# Minibinder substitutions against a Klebsiella replication initiation protein

The target was the replication initiation protein from Klebsiella.

Target sequence: MNALLMAMCFYYDPLSNKVLRSLREIALECGLATKSLSGEVSITRAIRALESLEKDFEFVACSSDCYSTAEIFFTPKLFEFLGVFPLSLSEARLKCLAAKNSGRESADE

Starting binder sequence: SDQDREAHAILRRIFRLFFRAGDARDAGDVPAVRKLKRQLNENFDAIEKLLASMGPSEAKHSMTENATLMKGLTIKMFATIEKEIAAAENS

All structures and outcomes described here were computed, not measured.

Trial 1. The predicted effect on affinity of F18L, in the binder's first helix, was strongly detrimental. The phenylalanine had rested against target N2 and M6, and with leucine the binder could not be placed reliably. Leucine is also hydrophobic, so the size or flat shape of the ring probably mattered. The starting design remained the reference, the best design so far and the basis for the next trial.

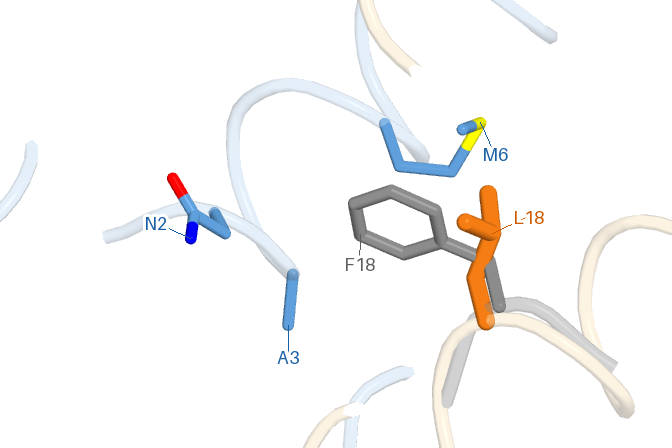
F18L overlaid on the reference pose near target N2, A3 and M6, with the old side chain gray, the new one orange and target residues blue. Each close-up shows one of several predicted models, with close polar atoms joined by dashes; a bond that most other predictions lack is treated as absent in the text.

Trial 2. The F15M variant was predicted to bind much more strongly. In the first helix, F15 had touched target M6, A7 and E29; methionine kept those neighbours and also reached target F10. Elsewhere, binder F19 gained contact with target M6, and binder L69 with target L82. A flexible chain in place of a rigid ring may have let both binding helices settle more snugly. This variant became the reference.

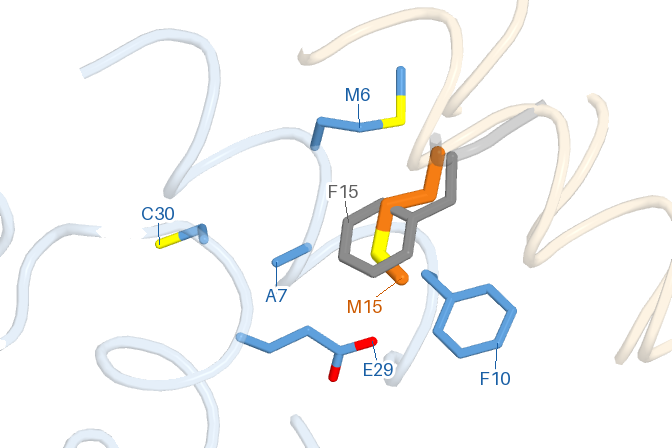
F15M beside target M6, A7, F10, E29 and C30.

Trial 3. After R12V, the binder was expected to hold the target far more loosely than the reference did. This first-helix arginine had lain against target F10, hydrogen-bonded to Y11 and formed a salt bridge with E29. The valine variant had no dependable binding pose, plausibly because a short, uncharged side chain could supply neither the reach nor the polar interactions. R12 was kept.

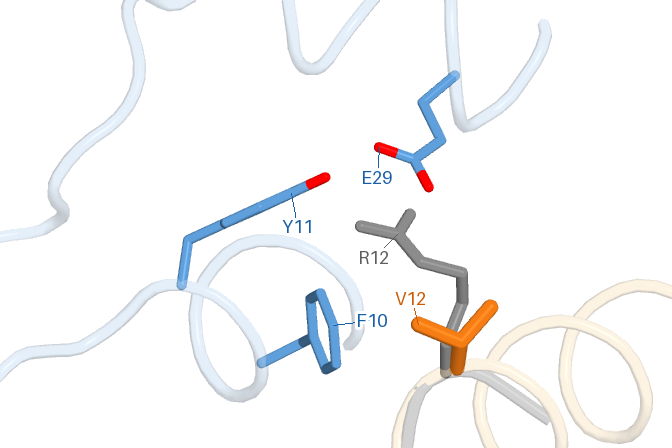
R12V overlaid on the reference pose, with target F10, Y11 and E29.

Trial 4. Together, M15W and R16Y had a strongly detrimental effect on computed affinity. In the first helix, M15 had fitted among target M6, A7, F10 and E29, while R16 had paired with the charge of target E29. No convincing complex emerged for the variant. Tryptophan may have been too bulky, and tyrosine removed a positive charge, but the trial could not separate these effects. Neither substitution was retained.

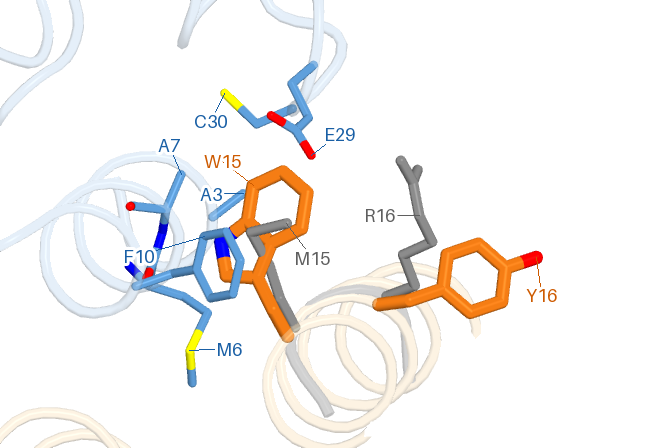
M15W and R16Y overlaid on the reference pose, near target M6, A7, F10 and E29.

Trial 5. The N66Y variant was predicted to bind far less strongly. From the binder's third helix, N66 had hydrogen-bonded to the target backbone at C9 and Y12. With tyrosine, the binder's placement became uncertain. A side chain so close to the target's main chain probably had little room to grow into an aromatic ring. The reference stayed as it was.

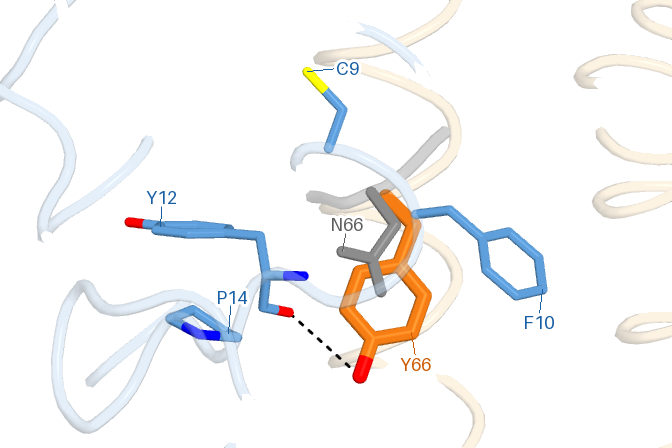
N66Y with target C9, F10, Y12 and P14.

Trial 6. After F18K and S57Q, the modelled binder held on much more loosely than the reference. K18 still met target M6 but no longer N2, and binder loop position 57 gave up its faint contact with target C96. Binder M15 also lost target E29, and binder H61 lost target C96. The result fitted a need for the ring at position 18, as F18L had suggested, although S57Q could have contributed. Both were dropped.

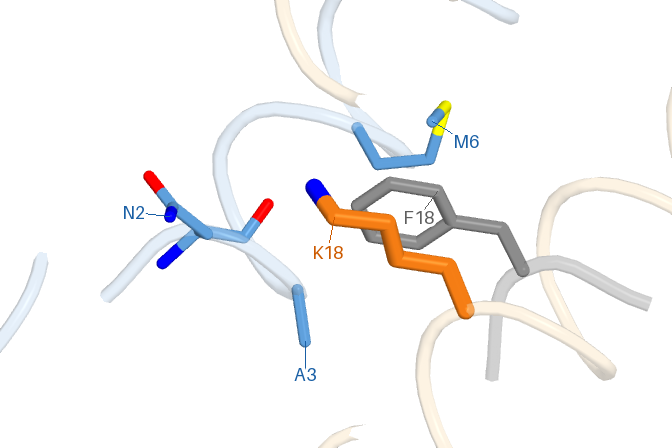
F18K beside target N2, A3 and M6.

Trial 7. For N66A with T68M, both in the third helix, essentially no effect on affinity was expected. Alanine gave up the hydrogen bonds to the target backbone and only grazed target C9 and F10, while methionine touched target V84 as threonine had. Unless T68M compensated for a loss, those bonds were dispensable, which pointed to bulk as the likelier problem with N66Y. The pair was not carried forward.

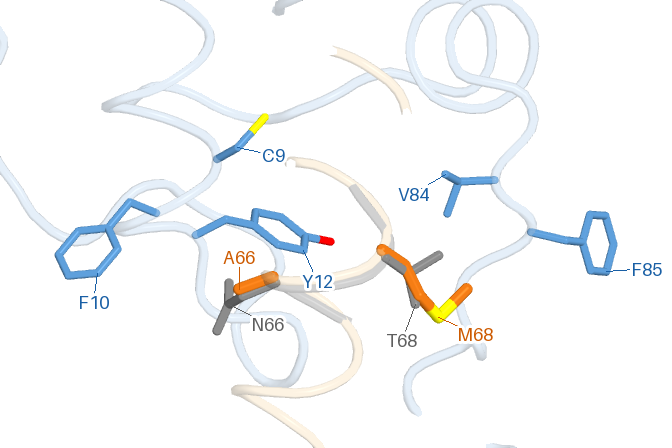
N66A and T68M with target C9, F10, Y12, V84 and F85.

Trial 8. The S62D variant probably bound much less strongly, according to the prediction. The small third-helix serine had sat against P14 in a target loop, and aspartate left the binder without a well-defined pose. A larger, charged group may have been hard to accommodate against proline, particularly with the acidic target D13 nearby. Serine stayed.

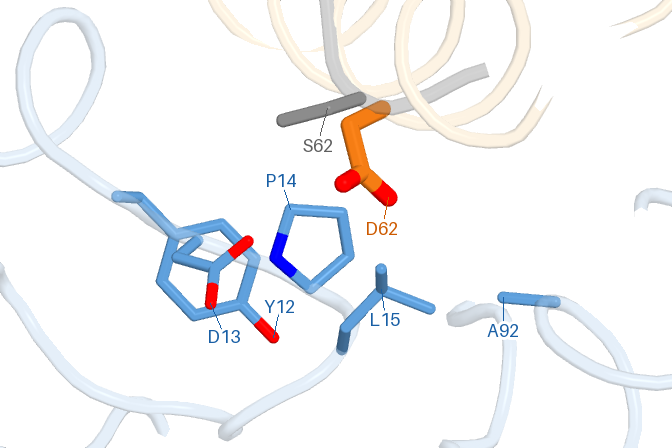
S62D overlaid on the reference pose, near target Y12, D13, P14 and L15.

Trial 9. After M70L, the binder's predicted hold was far looser than that of the reference. At this third-helix position, leucine touched target M6, C9 and F10 just as methionine had, and binder N66 even gained a hydrogen bond to the backbone of target F10. The contacts therefore did not explain the drop, though branched leucine may have fitted the space less comfortably. M70 was retained.

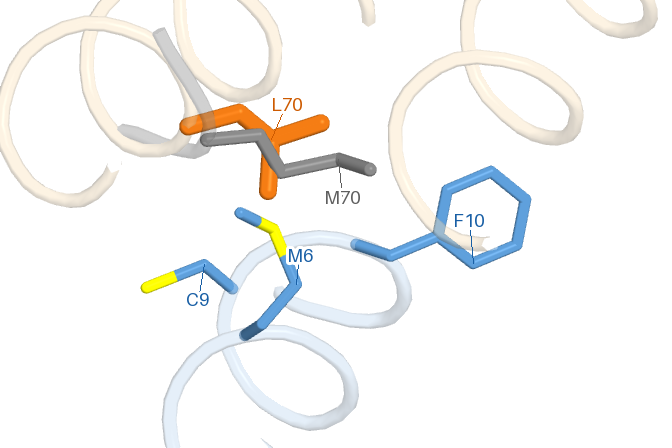
M70L against target M6, C9 and F10.

Trial 10. The expected effect of L73V on affinity was negligible. Further along the third helix, valine preserved leucine's contacts with target L5, M6 and L82. Binder F19 picked up target E29, while binder L69 lost target L82. This hydrophobic patch seemed to tolerate a somewhat smaller nonpolar side chain, but without a clear gain the reference kept leucine.

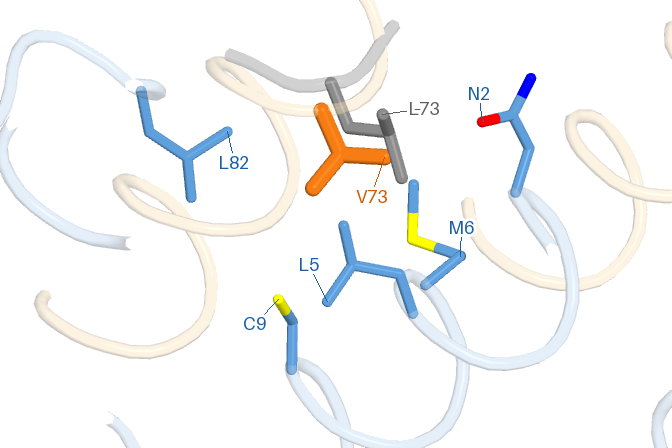
L73V among target N2, L5, M6, C9 and L82.

Trial 11. The L73T variant was computed to bind far less strongly. Where leucine had nestled against target L5, M6 and L82, threonine gave no trustworthy arrangement. The comparison with valine was instructive: the two have nearly the same shape, but threonine carries a hydroxyl in place of a methyl. The likely cost was burying that polar group among greasy side chains. The substitution was discarded.

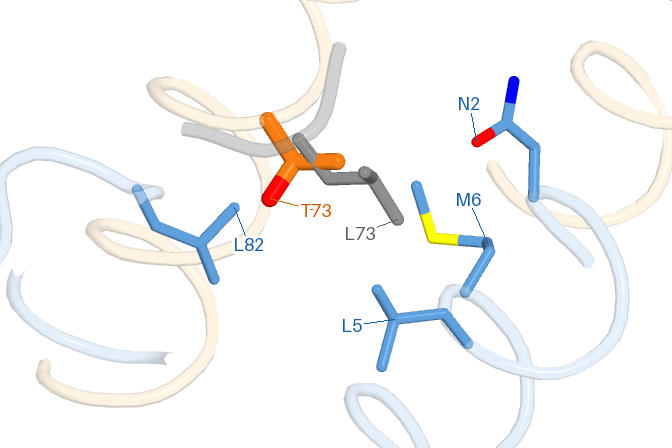
L73T overlaid on the reference pose, with target N2, L5, M6 and L82.

Trial 12. After M70Y, the binder was predicted to grip the target much more loosely than the reference did. Methionine had lain against target M6, C9 and F10, whereas the tyrosine variant could not be positioned with any certainty. Taken with M70L, this suggested a site suited to a slender, flexible chain and intolerant of either a branch or a ring. The reference was unchanged.

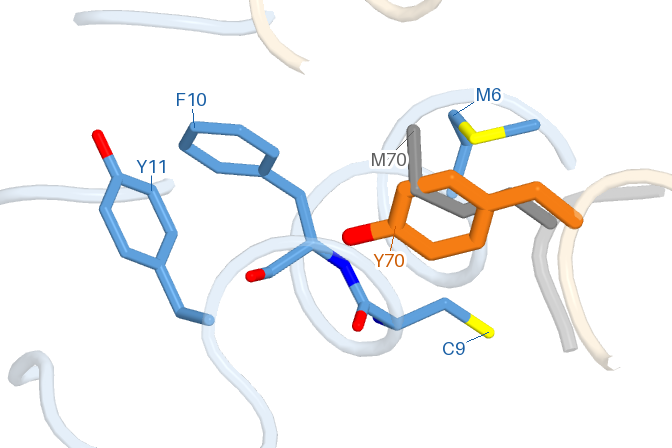
M70Y overlaid on the reference pose, with target M6, C9, F10 and Y11.

Trial 13. The modelled effect on affinity of G72P with K76R was severely detrimental. In the third helix, G72 had only brushed target L82, while K76 had leaned on target F81 and hydrogen-bonded to its backbone. The variant's binding geometry was unresolved. Proline, which lacks a backbone amide hydrogen and tends to kink helices, was a likelier culprit than the conservative change to arginine, but neither was tested alone. Both were left behind.

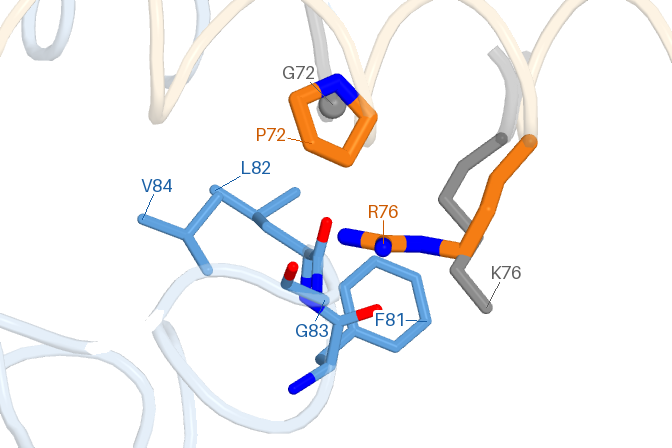
G72P and K76R overlaid on the reference pose, with target F81, L82, G83 and V84.

Trial 14. The N66W variant was expected to bind much less strongly. Tryptophan replaced the asparagine that had bonded to the backbone of target C9 and Y12, and no reliable pose remained. Both aromatic substitutions here had now fared badly, while alanine had been tolerated alongside T68M, so crowding was the most consistent explanation. N66 stayed.

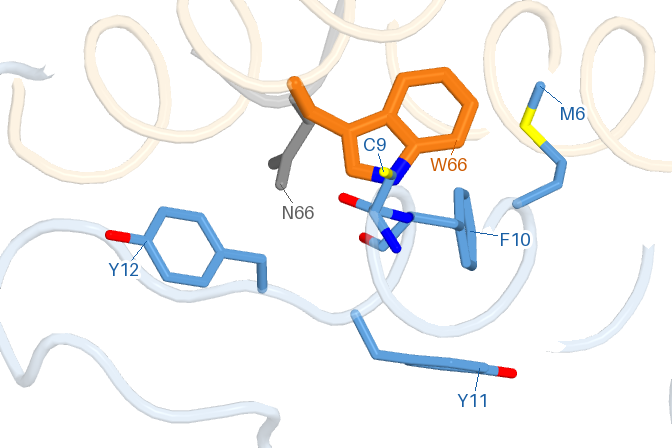
N66W overlaid on the reference pose, near target C9, F10, Y11 and Y12.

Trial 15. After R16H and I47V, the binder was predicted to hold the target more tightly than the reference did. Histidine replaced arginine's salt bridge to target E29 with a hydrogen bond. Position 47, in the binder's second helix, made no lasting target contact before or after, so any effect there was presumably indirect. The contacts offered no clear reason for the gain, and neither substitution could be credited alone. Both entered the new reference.

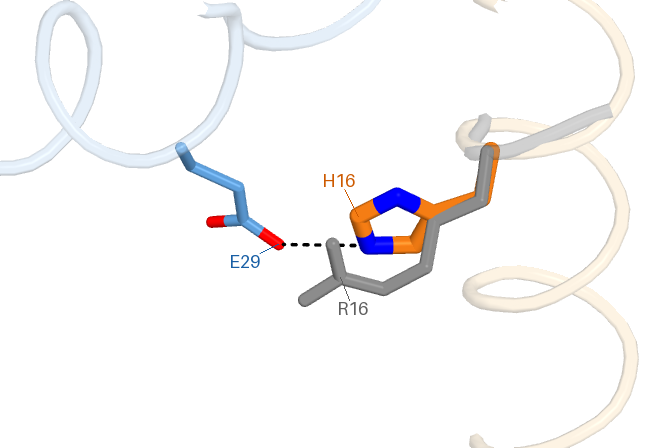
R16H beside target E29.

Trial 16. L11E combined with E58I had no appreciable effect on predicted affinity. In the first helix, glutamate touched target F10 as leucine had. In the third, isoleucine gave up the contact between binder E58 and target K100 and only skimmed target C96. Both positions may have been fairly permissive, although opposing effects could also have cancelled. Neither substitution was adopted.

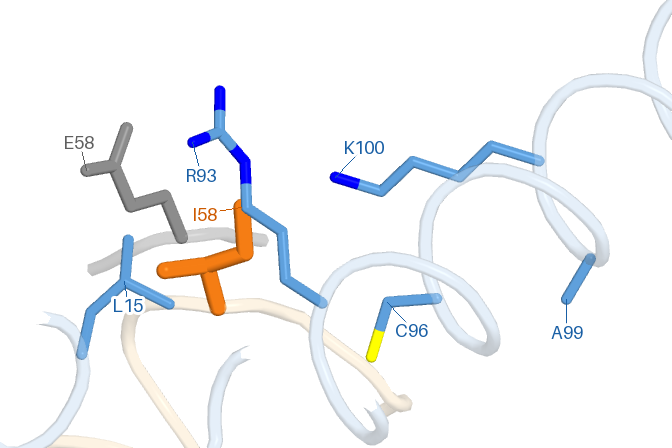
E58I near target L15, R93, C96, A99 and K100.

Trial 17. The E65L variant was predicted to bind more strongly. In the reference, this third-helix glutamate had contacted only target P14; leucine reached target Y12, P14, L89 and A92. Glutamate had touched the same residues in the starting design, so the benefit probably came from matching a largely hydrophobic patch with a nonpolar side chain. Binder L69 lost contact with target F74, and binder K76 lost its hydrogen bond to the backbone of target F81, yet the variant became the reference.

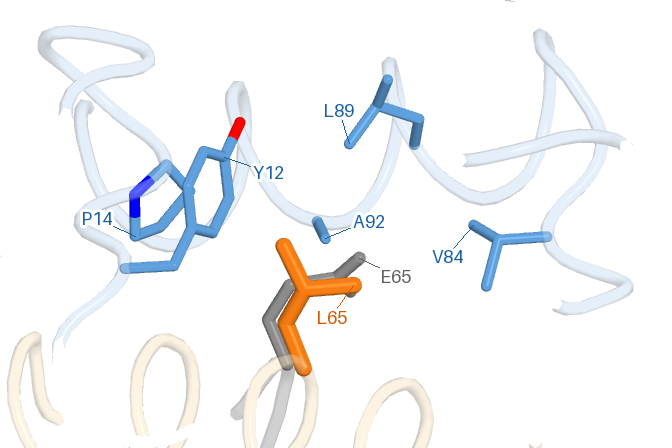
E65L among target Y12, P14, V84, L89 and A92.

The best design overall came from trial 17 and carried F15M, R16H, I47V and E65L. It ranked far above the start in predicted binding, and its interface was modelled with confidence.

Final binder sequence: SDQDREAHAILRRIMHLFFRAGDARDAGDVPAVRKLKRQLNENFDAVEKLLASMGPSEAKHSMTLNATLMKGLTIKMFATIEKEIAAAENS

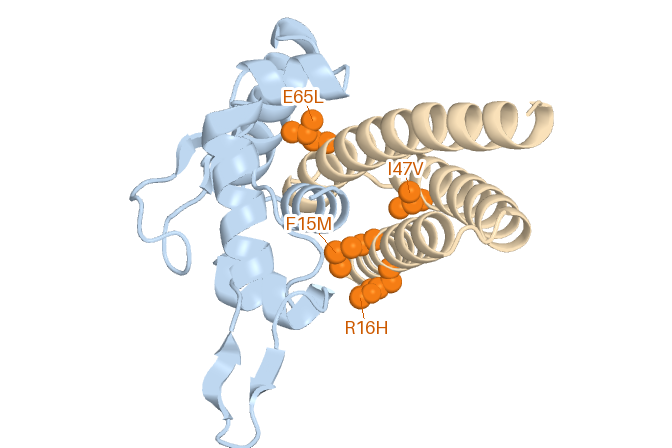
The final complex, with the target pale blue, the binder pale orange and the side chains that differ from the start as orange spheres.

For this target, the predictions favored a mostly hydrophobic face built from the binder's first and third helices, gathered around target M6 and F10. On the first helix, they preferred flexible methionine at 15, phenylalanine at 18, and arginine at 12 to reach target Y11 and E29. Histidine at 16 was favored in combination with valine at 47. On the third helix, they preferred small, neutral serine at 62, leucine at 65, a compact residue at 66, methionine at 70, and leucine or valine at 73. Binder F19 and L69 also lined the interface but were never varied.

The predictions argued against large rings at binder positions 66 and 70, leucine at 18 or 70, valine at 12, aspartate at 62 and a polar side chain at 73. Tryptophan at 15 and proline at 72 also looked best avoided, though each was seen only alongside another substitution.